# Mutating an antibody Fv against a NifU C-terminal domain protein

Target sequence: MYEEIEAVLDEHVRPLLRTHGGDMEIVEVKDGVVRFKLKGKCAGCPAADLTTEELIQTTLMEHLPQIKQAILVQDISDELLNEARTILKMLHGG

Starting antibody Fv: VH: QVQLVQSGAEVKKPGASVKVSCKASGYTFTRSDIHWVRQAPGQGLEWMGRIYPLNGVTKYAPRLQDRVTMTRDTSTSTVYMELSSLRSEDTAVYYCARPGPSDPDLAYWGQGTTVTVSS VL: DVVMTQSPLSLPVTLGQPASISCKSSQSLVIFFGHSLLNWFQQRPGQSPRRLIYETSKRSSGVPDRFSGSGSGTDFTLKISRVEAEDVGVYYCMQSLQGPYTFGQGTRLEIK

Co-folded model of the target and the binder:
Amino acid sequence: MYEEIEAVLDEHVRPLLRTHGGDMEIVEVKDGVVRFKLKGKCAGCPAADLTTEELIQTTLMEHLPQIKQAILVQDISDELLNEARTILKMLHGG
Amino acid sequence: QVQLVQSGAEVKKPGASVKVSCKASGYTFTRSDIHWVRQAPGQGLEWMGRIYPLNGVTKYAPRLQDRVTMTRDTSTSTVYMELSSLRSEDTAVYYCARPGPSDPDLAYWGQGTTVTVSS
Amino acid sequence: DVVMTQSPLSLPVTLGQPASISCKSSQSLVIFFGHSLLNWFQQRPGQSPRRLIYETSKRSSGVPDRFSGSGSGTDFTLKISRVEAEDVGVYYCMQSLQGPYTFGQGTRLEIK
């Protein structure tokens, strides 16, 4: 599981992050849910981080059918990040 | 050197199926997606789908998903694209393509396989 | 599906002069850090497509620096600073943000 996830991230995600001084690491994989954190260029802009979360989730789910979700874990509170997710969904109409 | 070498030209009748191969070399076959893109005569490019050779998982363009099947054989480093229930509008050059080593986008392309569907 | 619209569709150019091709997407292609997943391909007569530019402005290996890409969000441009005879062909933009990946209609570059 970890090896397959790392391979997908190394091929499809990390190159994009590293081009801009960023990276990521897996925190936990449990019941098809991948928890991860962003490294390097971590913005104080939750919307940019959530766009990154969406890309990682889509990439993992499209390559690994056992993956159900990817969740960004950051030093900011989960409440603040969940509020930003709600706002982003409202802005996109969905 | 990364190379994608495709099978030869095919002529088919409407209603038949065609299976085009793409043999990869010069890299670890299982580590990169292989995409398929086609081009009808005098027309633009249409993405058909992709396959992840490590586990065989596919994603197809919705317009084609009922007729396209992509498979791989890791022992020969070969991907196959099969299109069934052929119609005259499926006449095209079919390309396989692979992402770049540091990016997810189509950096390496096969030479193309001409498929002609005619009665 | 994300619709990609190129202009012009036909581009006659005098040798040694600059050329510019526009590509617009029906929705934003921005990913993290303000970068956009917009790619440019060249297809010479009788050949497979060749990637020129990825991530809006990054040149693929072996692509001359007279080719440059720019833009963000929904509006993108490919420029050729000095057109050479070997630049004749059709140029396509492509978005790789969402499946299905989609291409522009193509811009045919010809020498007048």
């Amino acid at each position: 599981m970890y090896e397959e996830i790392e391979a997908v991230l190394d091929e499809h995600v990390r190159p994009l992050l590293r081009t801009h001084g960023g990276d990521m690491e897996i925190v936990e994989v449990k019941d098809g849910v991948v928890r991860f954190k962003l490294k390097g260029k971590c913005a104080g802009c939750p919307a940019a981080d959530l766009t990154t979360e969406e890309l990682i989730q889509t990439t993992l789910m499209e390559h690994l059918p056992q993956i159900k979700q990817a969740i960004l874990v950051q030093d900011i509170s989960d409440e603040l990040l969940n509020e930003a997710r709600t706002i982003l969904k409202m802005l996109h109409g969905g | 050197q990364v190379q994608l070498v495709q099978s030869g030209a095919e002529v088919k009748k409407p209603g038949a199926s065609v299976k085009v191969s793409c043999k990869a070399s010069g890299y670890t076959f299982t580590r990169s997606d292989i995409h398929w893109v086609r081009q009808a005569p005098g027309q633009g490019l249409e993405w058909m789908g992709r396959i992840y050779p490590l586990n065989g998982v596919t994603k197809y363009a919705p317009r084609l998903q009922d007729r396209v099947t992509m498979t791989r054989d890791t022992s020969t480093s070969t991907v196959y694209m099969e299109l069934s229930s052929l119609r005259s509008e499926d006449t095209a050059v079919y390309y396989c393509a692979r992402p770049g080593p540091s990016d997810p986008d189509l950096a390496y392309w096969g030479q193309g396989t001409t498929v002609t569907v005619s009665s | 599906d994300v619709v990609m619209t190129q202009s012009p569709l036909s581009l006659p150019v005098t040798l040694g002069q600059p050329a510019s091709i526009s590509c617009k997407s029906s929705q934003s292609l921005v990913i993290f850090f303000g970068h956009s997943l917009l790619n440019w391909f060249q297809q010479r007569p009788g050949q497979s497509p060749r990637r020129l530019i990825y991530e809006t402005s990054k040149r693929s290996s072996g692509v001359p620096d007279r080719f440059s890409g720019s833009g963000s969000g929904t509006d993108f441009t490919l420029k050729i600073s000095r057109v050479e005879a070997e630049d004749v062909g059709v140029y396509y933009c492509m978005q790789s943000l969402q499946g299905p990946y989609t291409f522009g209609q193509g811009t045919r570059l010809e020498i007048k």

The target was a bacterial NIF system FeS cluster assembly NifU C-terminal domain-containing protein. All structures and changes in binding described here were computed, and none was checked by measurement. Numbering is sequential along each chain and follows no antibody scheme. Antibody residues are marked heavy or light, and unmarked residues belong to the target.

The site was largely helical. In the starting model, the heavy chain met the acidic Glu11 and Glu62, along with Val8, His12, His63 and Pro65. The light chain, mainly through CDR-L1, covered a less polar patch around Leu16, Leu17, His20 and Thr52.

## Trial 1: Light H35T

Light H35T was predicted to be neutral, and the starting design stayed in place. Light His35, in CDR-L1, lay against His20 and hydrogen-bonded to it. Threonine did both as well, which suggests that a small polar side chain could stand in for the ring.

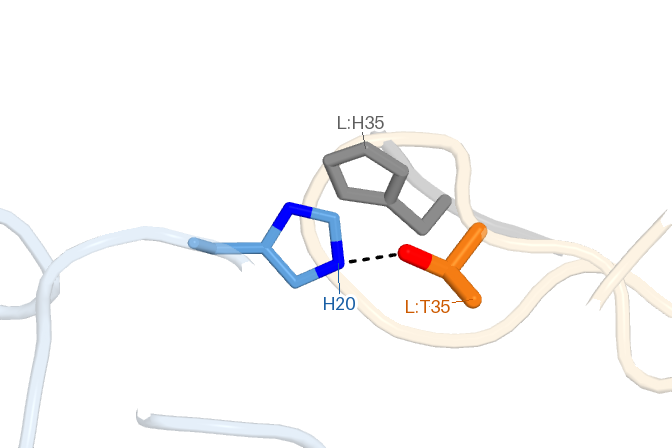
Light H35T beside target His20, with the old side chain in gray, the new one in orange and the target in blue. Here and below, any dashes link polar atoms that lie close in one sampled model; the discussion ignores those that don't recur across predictions.

## Trial 2: Heavy Y52F

With heavy Y52F, the Fv was predicted to bind better and became the best design so far. This CDR-H2 ring rested on Val8 and His63 with or without its hydroxyl. Nearby, heavy Arg31 gained a salt bridge to Asp10, while heavy Ser32 and the backbone of heavy Asp33 gained hydrogen bonds to Glu11. Heavy Arg50 lost its salt bridge to Glu62, and light Phe33 left Lys41. Removing the hydroxyl may have let CDR-H1 settle more closely against the target's first helix.

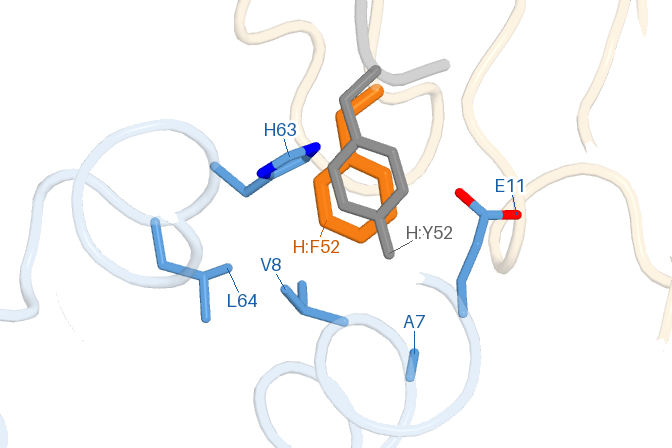
Heavy Y52F among target Ala7, Val8, Glu11, His63 and Leu64.

## Trial 3: Heavy S102W + light F32H + light G34N

Heavy S102W + light F32H + light G34N ranked worse and was discarded. Heavy Ser102, in CDR-H3, had only grazed Pro15, whereas tryptophan reached Asp10 and Arg18. Light Phe32 had covered Leu16, Leu17, His20, Thr51 and Leu55; histidine kept only Thr51 and Leu55, adding a hydrogen bond to the Thr51 backbone. Light position 34 made no lasting contact in either form. Heavy Arg50 also lost its hydrogen bond to Glu62, and heavy Lys59 its packing there. Reduced cover of the leucines is a plausible cause, but no mutation was tested alone.

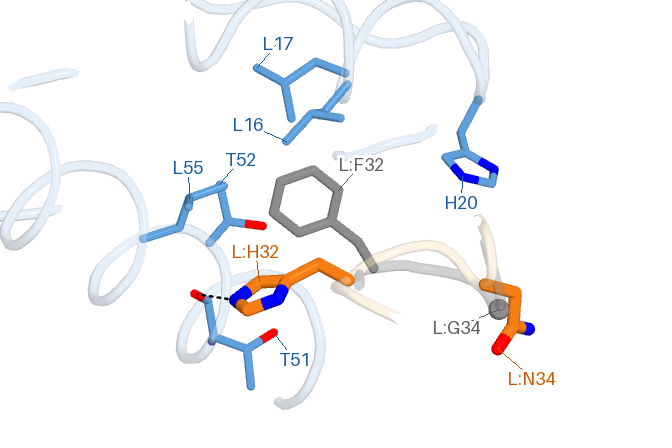
Light F32H + G34N with target Leu16, Leu17, His20, Thr51, Thr52 and Leu55.

## Trial 4: Heavy R31K + light F33H + light H35N

Together, heavy R31K + light F33H + light H35N were predicted to be deleterious and were not kept. Heavy Lys31 still touched Ala7 but lacked the arginine's salt bridge to Asp10. Light Phe33 had spanned His20, Cys42, Cys45 and Ala48, of which histidine retained only Ala48. Light Asn35 kept His20 but gave up Thr19, and heavy Lys59 no longer lay against Glu62. Contacts thinned at every mutated position, so the blame could not be assigned to any one.

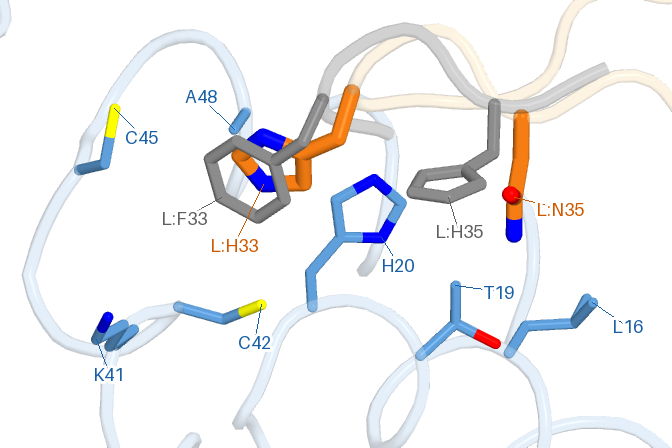
Light F33H + H35N near target Thr19, His20, Cys42, Cys45 and Ala48.

## Trial 5: Heavy R50E

The heavy R50E variant was predicted to bind far worse and was rejected. Heavy Arg50, in CDR-H2, had donated a hydrogen bond to the Glu62 backbone and leaned on His63. The variant could not be placed reliably on the target, so its contacts were unknown. Glutamate is shorter, cannot donate that bond and might be repelled by Glu62, any of which could have contributed.

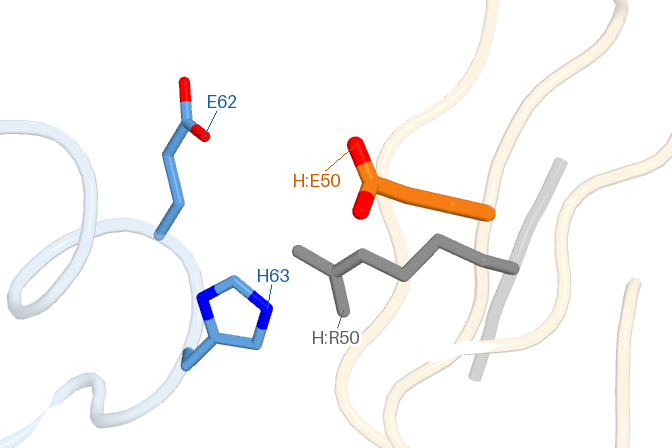
Heavy R50E with target Glu62 and His63.

## Trial 6: Heavy S32T

Heavy S32T ranked worse than the best design so far, so serine stayed. Both side chains hydrogen-bonded to Glu11 from CDR-H1. With threonine, however, Glu11 lost its bond to the heavy Asp33 backbone and its contact with heavy Pro99. Heavy Asp33 now touched His12 and escaped the nearby negative charge of Glu11, apparently without making up the loss. The extra methyl group may have disturbed a close fit.

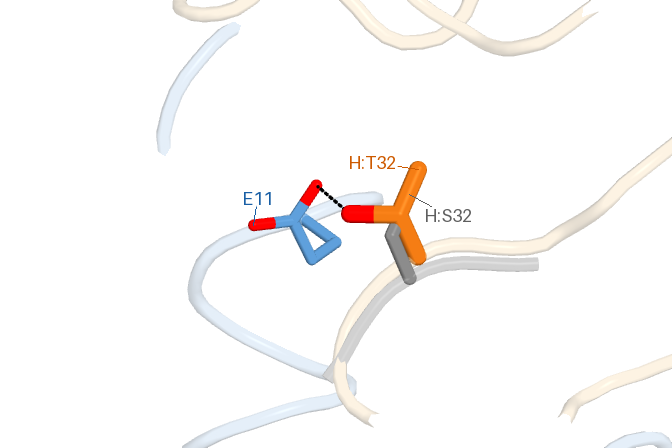
Heavy S32T next to target Glu11.

## Trial 7: Heavy D103Y

Heavy D103Y was predicted to be strongly deleterious and was dropped. Heavy Asp103, in CDR-H3, had only brushed Glu11 and Pro15, and the variant had no dependable bound model. Such slight contacts did not explain the result. Tyrosine may have been too bulky, or aspartate may have helped shape the loop.

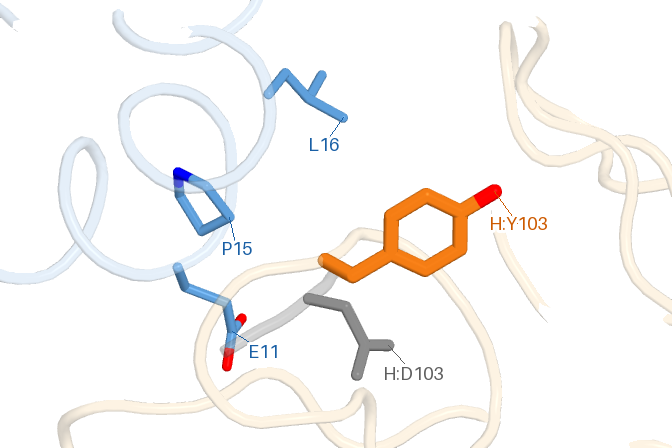
Heavy D103Y laid onto the earlier design's pose, with target Glu11, Pro15 and Leu16.

## Trial 8: Heavy L106I

Heavy L106I ranked better and joined heavy Y52F in the best design so far. Neither leucine nor isoleucine made sustained contact with the target, so contacts did not account for the gain. Moving the side chain's branch closer to the backbone might have favored a useful conformation of CDR-H3.

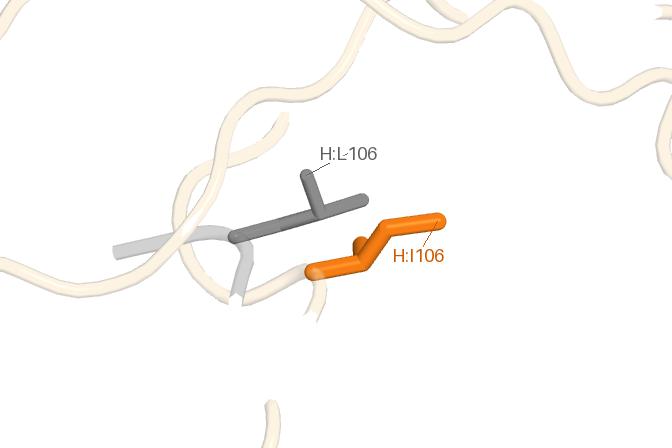
Heavy L106I, with no target residue close enough to be drawn.

## Trial 9: Heavy R50Y + heavy F52Q + light I31N

The combination heavy R50Y + heavy F52Q + light I31N was predicted to bind far worse and was set aside. It replaced the arginine bonded to the Glu62 backbone, the ring against Val8 and His63, and the aliphatic side chain on Leu16. No trustworthy arrangement of the complex emerged. Polar amides probably suited those nonpolar contacts poorly, although losing the arginine might have been enough by itself.

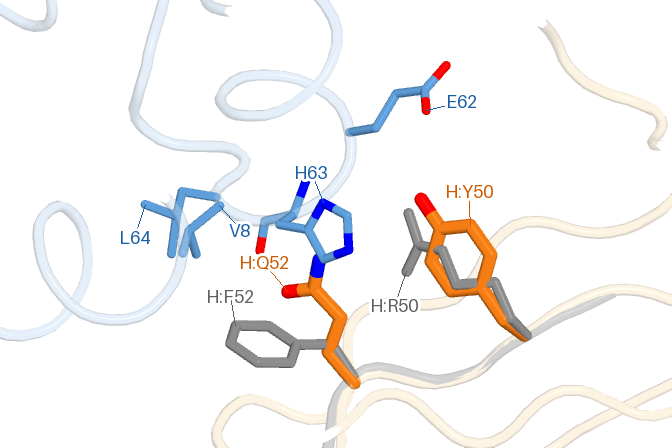
Heavy R50Y + F52Q laid onto the earlier design's pose, with target Val8, Glu62, His63 and Leu64.

## Trial 10: Heavy R50T

Heavy R50T ranked far worse, and arginine was retained. Threonine held no persistent contact with the target, leaving this position without its Glu62 backbone bond or His63 packing. Because an uncharged replacement also failed, repulsion alone was unlikely to explain the position's sensitivity. A need for arginine's long reach and hydrogen-bonding tip would fit the glutamate, tyrosine and threonine variants alike.

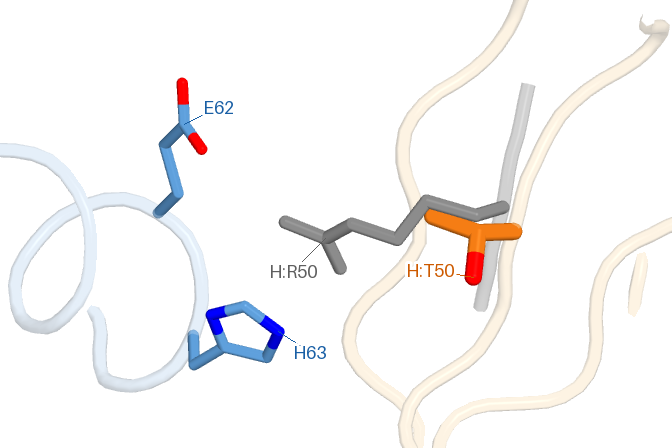
Heavy R50T with target Glu62 and His63.

## Trial 11: Light K58F

Light K58F ranked about the same and was not adopted. Light Lys58, in CDR-L2, both touched Thr19 and hydrogen-bonded to it, whereas phenylalanine only touched it. Either the bond contributed little or the ring's packing made up for it.

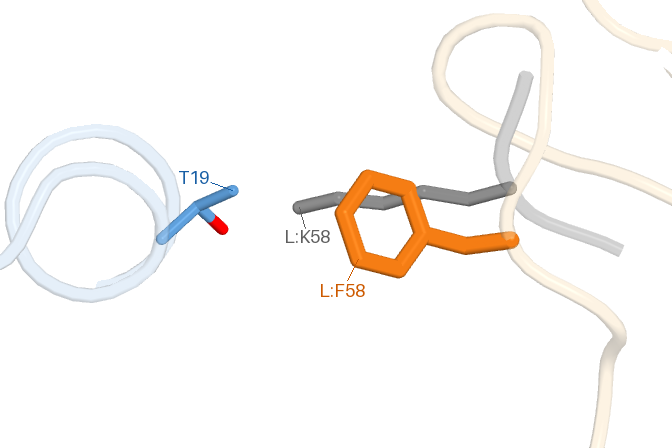
Light K58F beside target Thr19.

## Trial 12: Light H35L

Light H35L was predicted to be beneficial and was carried forward. Histidine had contacted Thr19 and hydrogen-bonded to His20; leucine instead nestled against Leu16 and His20. Threonine had preserved the hydrogen bond without benefit, and asparagine had appeared only in a losing combination. The position therefore seemed to gain more from nonpolar packing than from a polar bond, which must repay the cost of shedding water.

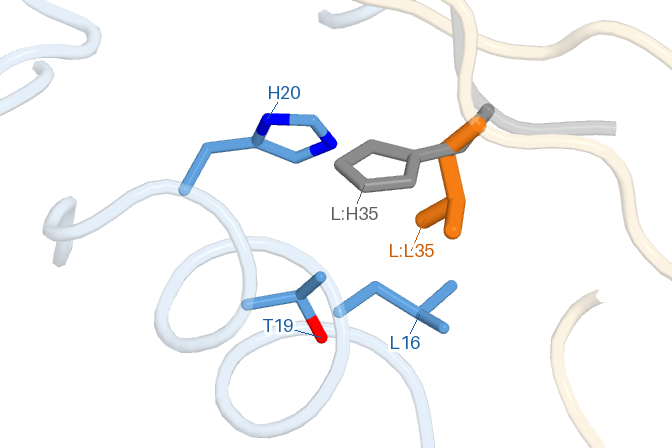
Light H35L with target Leu16, Thr19 and His20.

## Trial 13: Heavy P101N + heavy D105Q + light G99S

Heavy P101N + heavy D105Q + light G99S was predicted to bind better and became the best design so far. Heavy Gln105 just reached Leu16, where aspartate had made no stable contact. Heavy position 101 and light position 99 had no regular target partner before or after. Elsewhere, heavy Pro99 parted from Glu11, light Leu35 parted from His20, and light Glu55 lost a hydrogen bond to Thr19. These contacts did not explain the improvement. Altered shape or charge in CDR-H3 or CDR-L3 might have helped, but no single mutation could be credited.

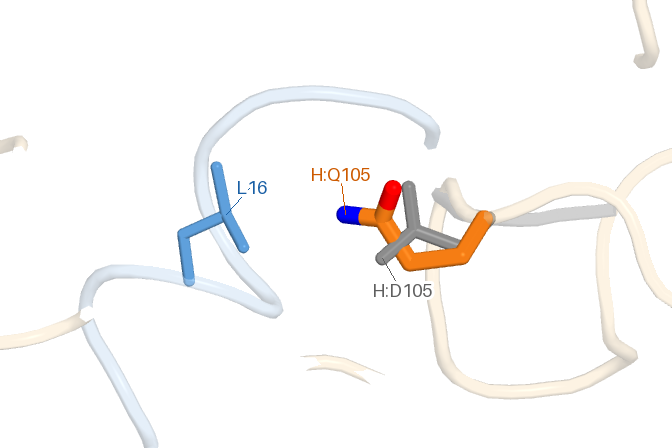
Heavy D105Q near target Leu16.

## Trial 14: Light F33M

Light F33M was predicted to be neutral, so phenylalanine remained. Methionine kept the packing against His20 and Ala48, lost Cys42 and Cys45, and added a hydrogen bond from its own backbone to His20. Light Ile31 shifted from Leu16 to Leu55, and light Phe32 picked up Thr51. The flexible nonpolar side chain apparently allowed an even exchange of contacts.

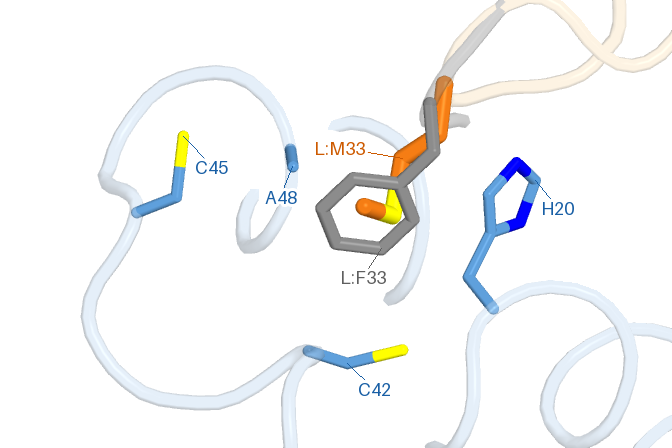
Light F33M among target His20, Cys42, Cys45 and Ala48.

## Trial 15: Light K58F

Tried on the updated design, light K58F again ranked about the same and was left out. As before, phenylalanine stayed against Thr19 without the lysine's hydrogen bond. The intervening mutations did not appear to have altered this position's tolerance.

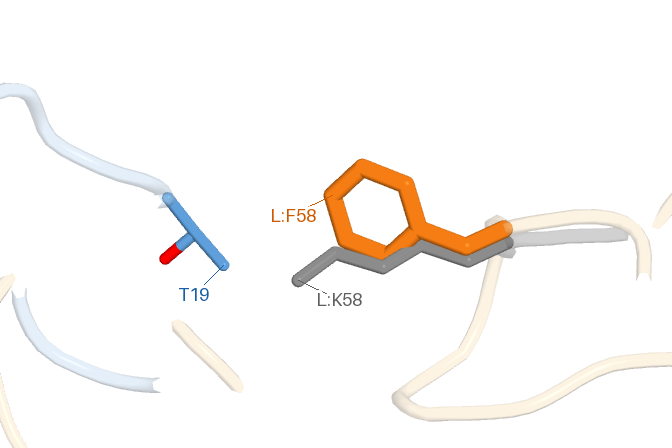
Light K58F with target Thr19.

## The final design

The overall best came from trial 13 and carried heavy Y52F + P101N + D105Q + L106I and light H35L + G99S. It ranked far better than the starting design, and its interface was predicted with confidence.

Final antibody Fv: VH: QVQLVQSGAEVKKPGASVKVSCKASGYTFTRSDIHWVRQAPGQGLEWMGRIFPLNGVTKYAPRLQDRVTMTRDTSTSTVYMELSSLRSEDTAVYYCARPGNSDPQIAYWGQGTTVTVSS VL: DVVMTQSPLSLPVTLGQPASISCKSSQSLVIFFGLSLLNWFQQRPGQSPRRLIYETSKRSSGVPDRFSGSGSGTDFTLKISRVEAEDVGVYYCMQSLQSPYTFGQGTRLEIK

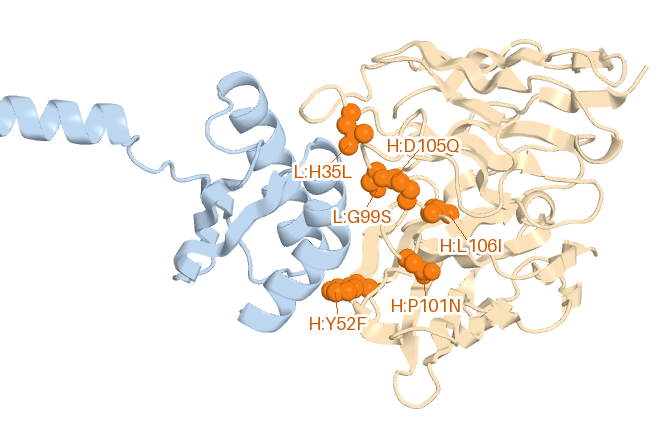
The whole final complex, with the target in pale blue, the antibody in pale orange and side chains that differ from the start as orange spheres.

## What this target wants from a binder

On the heavy chain, the predictions favored arginine at position 50, reaching the Glu62 backbone and His63, and phenylalanine over tyrosine at 52, against Val8 and His63. Serine was preferred to threonine at heavy 32, beside Glu11. Heavy Arg31 and heavy Lys59 supplied positive partners for Glu11 and Glu62, although neither was tested alone.

On the light chain, the predictions favored a nonpolar CDR-L1 over the patch around Leu16 and His20. The clearest evidence was for light Leu35, while support for light Ile31, Phe32 and Phe33 came from their contacts and from combined mutations. Methionine was tolerated at light 33, as was phenylalanine at light 58. Positions with little or no target contact also mattered, with heavy Ile106 favored alone and heavy Asn101, heavy Gln105 and light Ser99 favored as a group.

The predictions argued most strongly against replacing heavy Arg50 or putting tyrosine in place of heavy Asp103. More tentatively, they argued against exchanging the nonpolar contact residues of CDR-L1 for polar ones.